# An antibody Fv against the tail of ribosomal protein uL23

A phenylalanine near the C-terminus of bacterial ribosomal protein uL23 marks this site, a hydrophobic ring flanked by glutamates. The structures here were computed, and every effect on binding comes from calculation rather than experiment.

Target: MNAYDVIKRPVITEKNTFLMDQGQYTFEVDPKSTKHDVKAAVEEIFKVNVLAVNTINVPSKVKLKRRRGGRPIVGRTSSWKKAIVKLAPGQRIEIFEGV

Starting Fv: VH: QVQLQQSGADLVRPGASVKLSCTASGFSFINSIIHWVKQRPEQGLEWIGRIWIISSDTKYAPKFQDKATLTADTSSNTAYLQLSSLTSEDTAVYYCGRQGYRPSWGQGTTLTVSS VL: DIVMTQSQKLMSTSVGDRVSITCKASQIVYDFLAWYQQKPGQSPKPLIYLASNRQTGVPDRFTGSGSGTDFTLTINNVQSDDLADYFCLQGFLGVFTFGAGTKLELK

Backbone model:
Amino acid sequence: MNAYDVIKRPVITEKNTFLMDQGQYTFEVDPKSTKHDVKAAVEEIFKVNVLAVNTINVPSKVKLKRRRGGRPIVGRTSSWKKAIVKLAPGQRIEIFEGV
Amino acid sequence: QVQLQQSGADLVRPGASVKLSCTASGFSFINSIIHWVKQRPEQGLEWIGRIWIISSDTKYAPKFQDKATLTADTSSNTAYLQLSSLTSEDTAVYYCGRQGYRPSWGQGTTLTVSS
Amino acid sequence: DIVMTQSQKLMSTSVGDRVSITCKASQIVYDFLAWYQQKPGQSPKPLIYLASNRQTGVPDRFTGSGSGTDFTLTINNVQSDDLADYFCLQGFLGVFTFGAGTKLELK
């Protein structure tokens, strides 16, 4: 699997800023990727050493959407796979969070 | 609440050095990444570099590698941009900015390099 | 050395219109793309981060879309207050580059 097909985008939240300071980075990844695929992709793309990868399948959720004159209609969020990577000490990934 | 207060306008001679300041309040300075940006009217915005305050780790755009030096003083919550060997090309407005979940920009410092 | 191209230097529009400002990267930058608004005499104001997320306080008529190399800032229901320059910024791999900007004017 191509490295750029494995890593889809970084996940940035208020908690992720704290985790990145501690060497932990969160990505949305291809649902078919393994921990080894993620490790290899992150190391190839960002030129870092990955000590650990944890993956989490985030299931879809039912949501109500306002359509058709204000009556709600049922929709769903997409399911996706999250990967949390831990880098070797002293290493960083330059993730742009906004300036 | 989150604020980056930059030093006032400066007029300097060619060949000199200058040190521009950016003082932070309303957030954890030590856990911040501070960026510096140059703006000239006809050249647009140029990224100079950034500093991780906790480690003093710096990274520079290639154009500024020999021009700019980024430092910080955690006791005063102040980041600094030093520019050396000033020329007319260094005349610009300089901004500092905080990277993160809730980013903030300083108001800018106008530097004029004139003989 | 990632070049960010905003092909439209100047755009004229009317109040109430929909405007799309484009930005193209010379190589894949994934979602590491931000949009800024700058009015004369002011510092840049963050609008969109990570391609599609609105900063706090930015009206929902501003939307960011795209990924990889092709990005769009869409302004729905343009207001007179939206007169400004709009810049994209890429931040992939820690070397940041700005687009040259697009000036939006009302006519």

Numbering is sequential along each chain, not a standard antibody scheme. Binder residues are labelled heavy-chain or light-chain; unlabelled residues are the target's.

In the starting model, the light chain surrounded that ring, Phe96, while both chains met the terminal Val99. Each round was compared with the parent, the best design so far, and only improvements were carried forward.

## Around Glu94 and Phe96

The first round modified the binder through heavy-chain H35L+R50N, and predicted affinity fell sharply. The histidine had rested against Val99 and the arginine had formed a salt bridge with Glu94. Losing either could have mattered, but the variant could not be reliably placed.

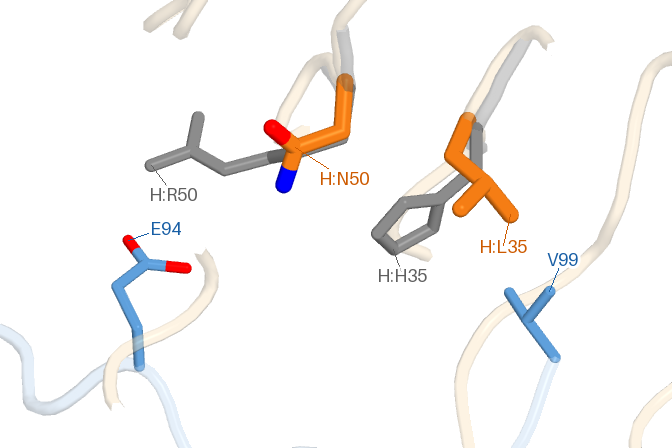
Heavy-chain H35L+R50N overlaid on the parent's pose near Glu94 and Val99, with old side chains gray, new ones orange and target residues blue. In every panel, a dashed line is a polar contact in that particular model; some don't hold up in repeat predictions, and the text doesn't count them.

Judged against the parent, heavy-chain Q99F conferred weaker predicted binding. The glutamine had hydrogen-bonded to the Ile95 backbone, which a phenyl ring cannot do. That may explain the loss, though the new pose was uncertain.

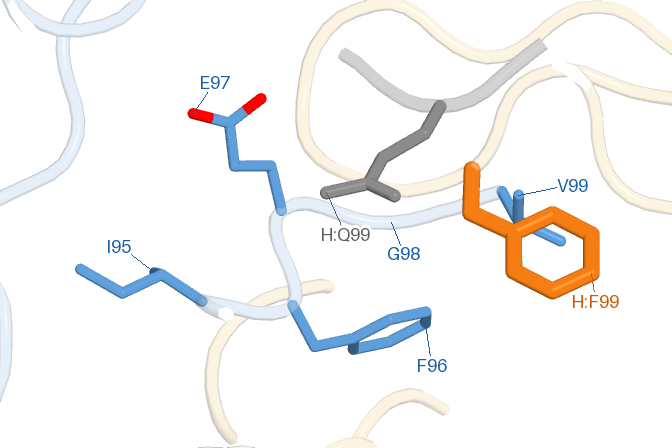
Heavy-chain Q99F overlaid on the parent's pose beside Ile95 through Val99.

The light-chain F32Y swap compromised predicted affinity. The phenylalanine had sat among Pro10, Ile95 and Phe96, greasy surroundings that probably suit a hydroxyl poorly. Again, no trustworthy pose emerged.

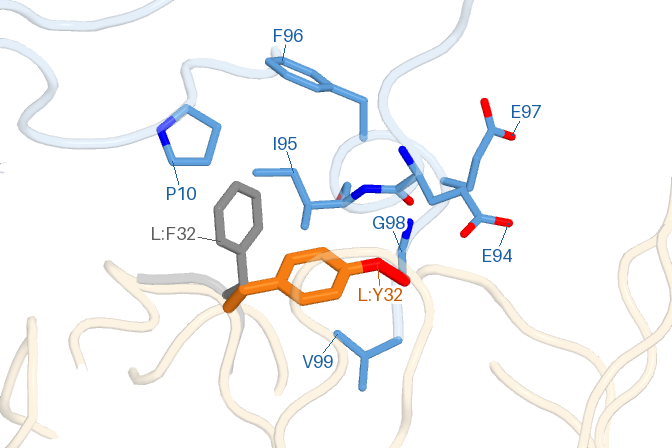
Light-chain F32Y with Pro10 and Glu94 through Val99.

With light-chain F96Y, predicted affinity rose. The ring kept its contact with the target's Phe96, and the added hydroxyl hydrogen-bonded to Glu94, apparently suiting a spot where hydrophobic surface meets charge. This became the parent.

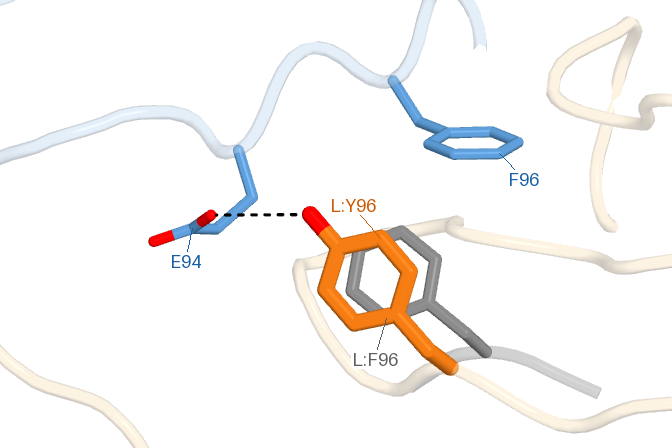
Light-chain F96Y with the target's Glu94 and Phe96.

Against that design, light-chain G91L+L93M diminished modelled binding. The new leucine reached Gly98, but the methionine only grazed Phe46, where its predecessor had packed. Heavy-chain Gln99 and Gly100 lost hydrogen bonds to Glu97 and Gly98, suggesting a disturbed tail.

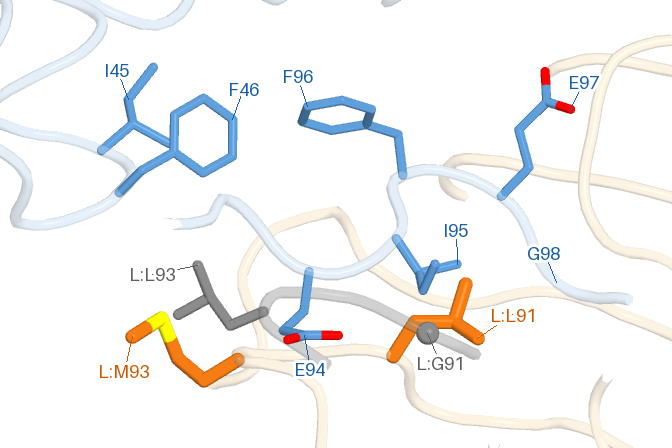
Light-chain G91L+L93M with Ile45, Phe46 and Glu94 through Gly98.

## The flanks and the tail backbone

Heavy-chain Y101F + light-chain Y30L boosted predicted affinity and gave the next parent. The phenylalanine lay across Ile12, Thr13 and Glu14, where the tyrosine in the parent had engaged only Ile12. The leucine kept Tyr4 but gave up Ile45. Broader heavy-chain packing may have helped, though neither swap was tested alone.

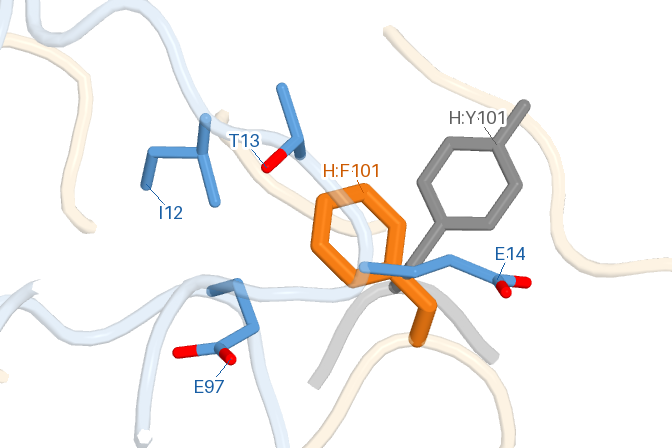
Heavy-chain Y101F with Ile12, Thr13, Glu14 and Glu97.

After heavy-chain P103A + light-chain L30I, predicted affinity held steady. Alanine still touched Val99 and isoleucine still touched Tyr4, so similar nonpolar groups seemed to do the same jobs.

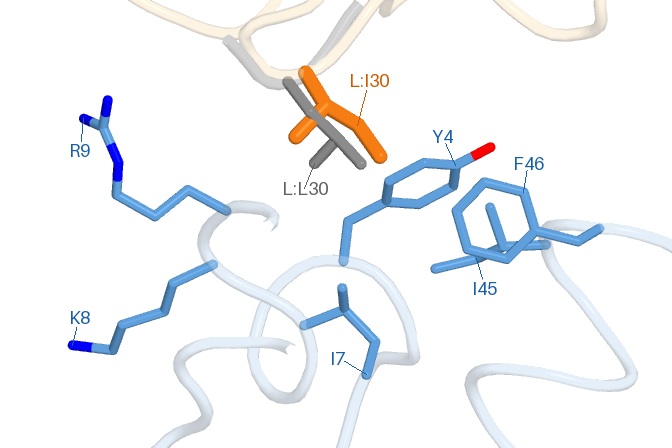
Light-chain L30I with Tyr4, Ile7, Lys8, Arg9, Ile45 and Phe46.

Relative to the parent, heavy-chain Q99K gave much weaker predicted binding. The glutamine had hydrogen-bonded to Glu97 and the Ile95 backbone. Lysine bound the Val99 backbone instead, the pose shifted, and heavy-chain Gly100 lost its bond to Gly98. Since phenylalanine also fared badly, the neutral amide probably helped hold the tail in register.

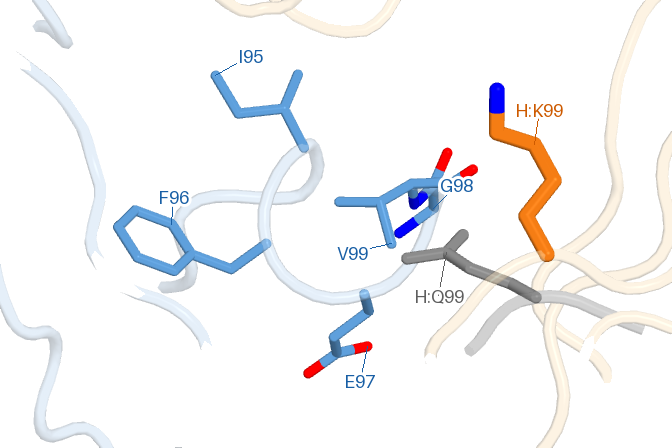
Heavy-chain Q99K beside Ile95 through Val99.

Heavy-chain G100A + light-chain Y96T reduced predicted affinity. Alanine lost the glycine's backbone hydrogen bond with Gly98, while the shorter threonine kept Phe96 but no longer bonded to Glu94. Either loss could have been responsible.

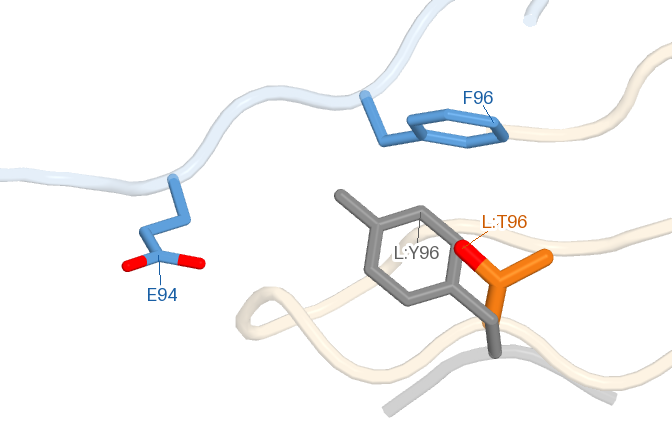
Light-chain Y96T with the target's Glu94 and Phe96.

## Arg92, Phe46 and the Arg9 edge

Through heavy-chain S55D + light-chain L93H, the binder gained predicted affinity. Where serine had merely brushed Arg92, aspartate formed a salt bridge. Histidine preserved the leucine's packing on Phe46, added Ile93, and hydrogen-bonded to the backbones of Phe46 and Glu94. Heavy-chain Arg102 also paired with Glu14. Both swaps plausibly contributed, and both entered the parent.

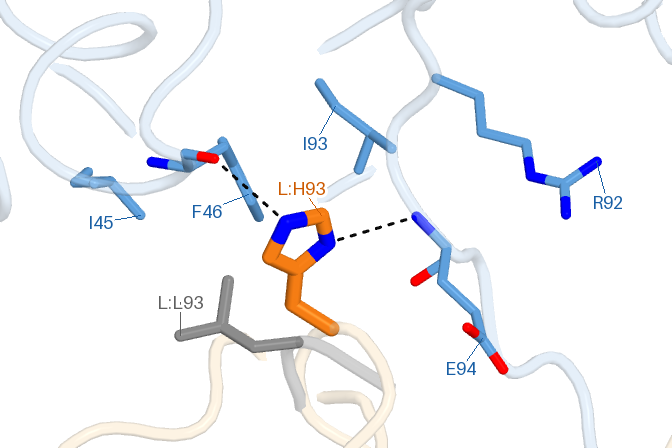
Light-chain L93H with Ile45, Phe46, Arg92, Ile93 and Glu94.

Compared with this parent, light-chain F32L+V95I left modelled binding about the same. Leucine retained Pro10 but gave up Ile95 and Phe96, and neither valine nor isoleucine engaged the target steadily. Light-chain His93 also lost its bond to Glu94. The contacts do not explain why this cost so little.

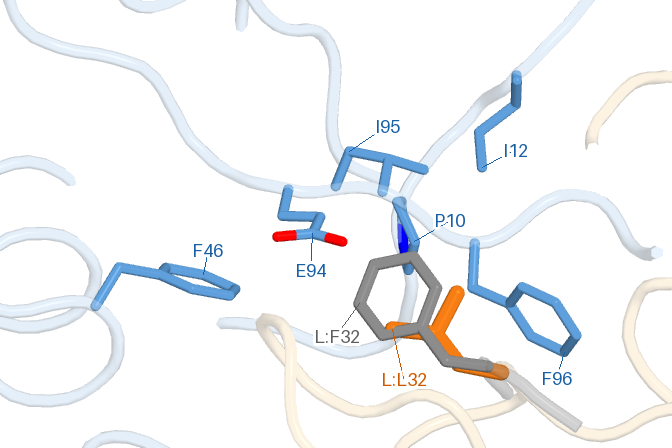
Light-chain F32L with Pro10, Ile12, Phe46 and Glu94 through Phe96.

The heavy-chain I33T swap spared predicted affinity. Neither side chain made lasting contact with the target, which presumably left the added polarity with little to affect.

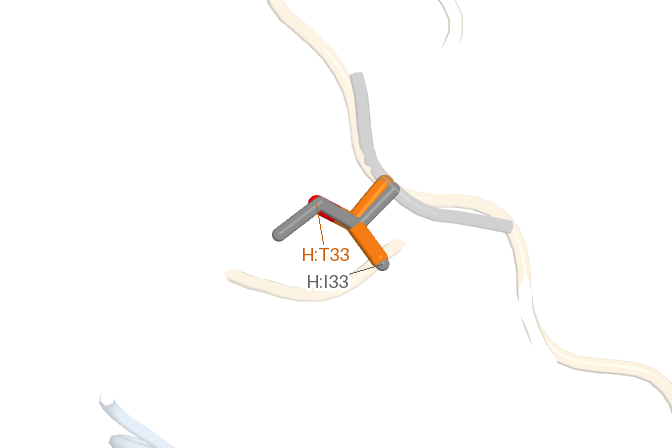
Heavy-chain I33T, with no target residue near enough to draw.

When light-chain D31Q was introduced, predicted affinity fell. Glutamine still lay against Arg9 but could not reproduce the aspartate's salt bridge, suggesting that the charge mattered more than the touch.

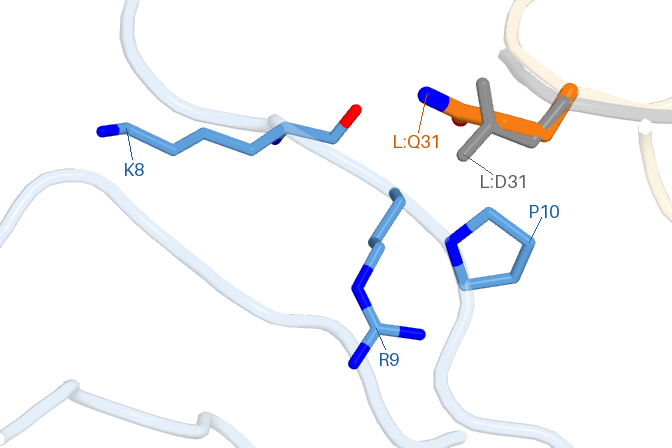
Light-chain D31Q with Lys8, Arg9 and Pro10.

## Along the tail from Glu94 to Val99

Judged against the parent, light-chain Q55Y made no real difference to predicted binding. Tyrosine hydrogen-bonded to the Glu97 backbone, where glutamine had made no stable contact. Perhaps the new bond only repaid the cost of displacing water.

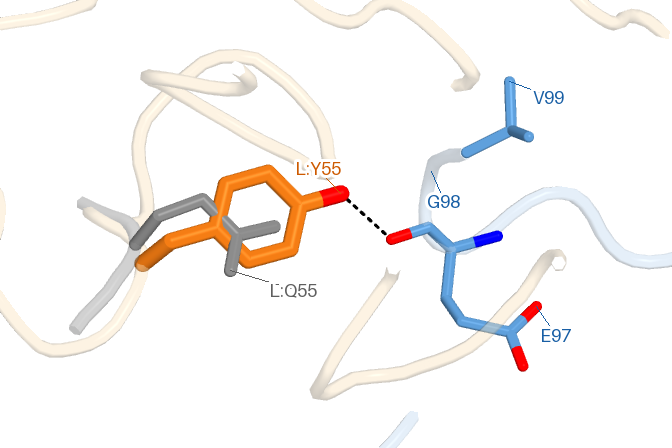
Light-chain Q55Y with Glu97, Gly98 and Val99.

Heavy-chain R50D + light-chain L89I severely compromised predicted affinity. Isoleucine packed against Phe96 as leucine had, but aspartate replaced the arginine's salt bridge to Glu94 with a like-charge approach. Heavy-chain Phe101 and Arg102 also lost Glu14. Repulsion is the likelier culprit, although the swaps were not separated.

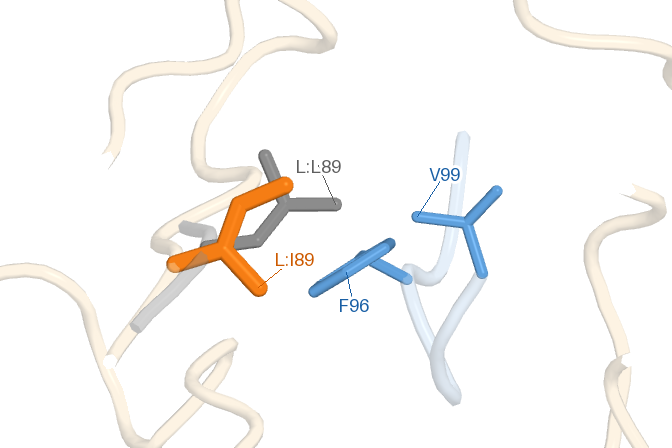
Light-chain L89I with Phe96 and Val99.

With heavy-chain R98K, predicted affinity stayed level. Arginine had only skimmed Val99, and lysine skimmed Gly98 and Val99, a charge-preserving exchange at the fringe of the interface.

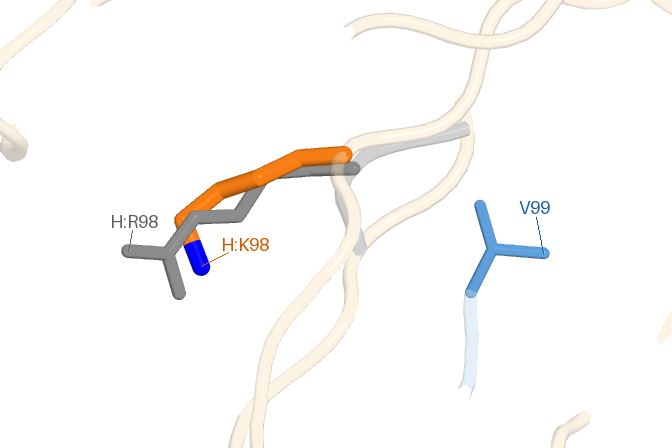
Heavy-chain R98K with Val99.

Against the parent, heavy-chain G100L + light-chain F32Y conferred far weaker modelled binding. Leucine reached Ile12, Thr17, Met20 and Glu97, but traded the glycine's backbone bond with Gly98 for one with Glu97. The tyrosine lost the phenylalanine's contact with Ile95. Having been unfavorable alone, it probably shared the blame.

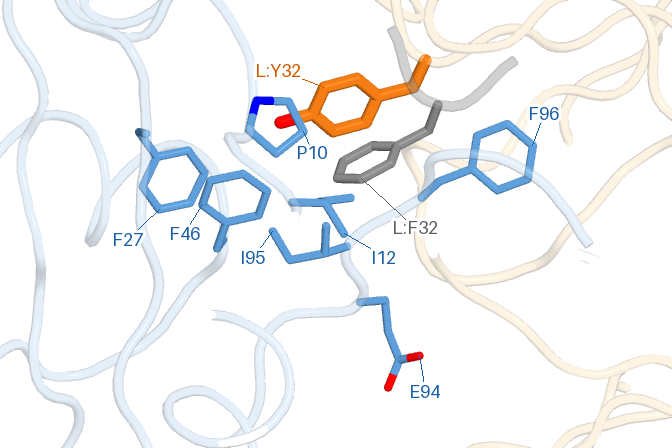
Light-chain F32Y with Pro10, Ile12, Phe27, Phe46 and Glu94 through Phe96.

Heavy-chain G97K + light-chain G94H cut predicted affinity steeply. Like the glycines, the new residues scarcely met the target, yet the pose shifted and heavy-chain Gly100 and Trp105 lost their hydrogen bonds to Gly98 and Val99. Added bulk may have reshaped the binding loops.

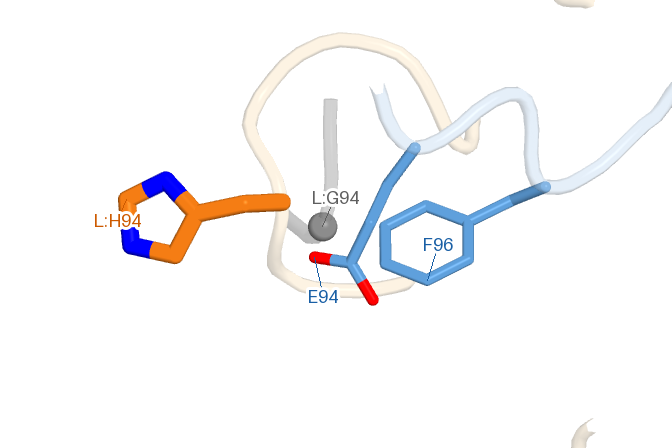
Light-chain G94H with Glu94 and Phe96.

## What the target wants

The best design came from round ten and combined heavy-chain S55D+Y101F with light-chain Y30L+L93H+F96Y. Its interface was confidently modelled, and its predicted binding was far better than that of the starting Fv.

Final Fv: VH: QVQLQQSGADLVRPGASVKLSCTASGFSFINSIIHWVKQRPEQGLEWIGRIWIIDSDTKYAPKFQDKATLTADTSSNTAYLQLSSLTSEDTAVYYCGRQGFRPSWGQGTTLTVSS VL: DIVMTQSQKLMSTSVGDRVSITCKASQIVLDFLAWYQQKPGQSPKPLIYLASNRQTGVPDRFTGSGSGTDFTLTINNVQSDDLADYFCLQGFHGVYTFGAGTKLELK

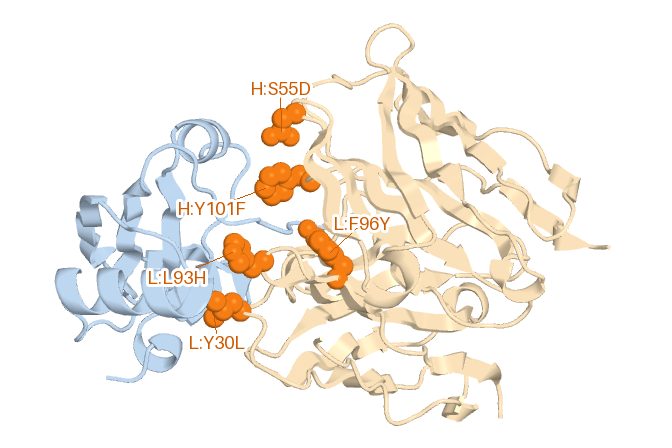
The final complex, with the target pale blue, the binder pale orange and side chains that differ from the start as orange spheres.

The predictions favor holding the tail by its backbone: heavy-chain Gln99 at Ile95, heavy-chain Gly100 at Gly98, and heavy-chain Trp105 and light-chain Tyr36 at Val99. Phe96 suits nonpolar neighbors such as light-chain Phe32 and Leu89, with light-chain Tyr96 also offering a hydroxyl to Glu94.

Around that core, they favor opposite charges: heavy-chain Arg50 for Glu94, heavy-chain Asp55 and Asp57 for Arg92, and light-chain Asp31 for Arg9. On the flanks, the favored combinations put heavy-chain Phe101 over Ile12, an aliphatic side chain at light-chain 30 against Tyr4, and light-chain His93 against Phe46.

The models argue against tyrosine at light-chain 32, replacing heavy-chain Gln99 and neutralizing light-chain Asp31. Less certainly, because those swaps came in pairs, they discourage an acid facing Glu94 and enlarging the glycines at heavy-chain 97 and 100 or light-chain 91 and 94.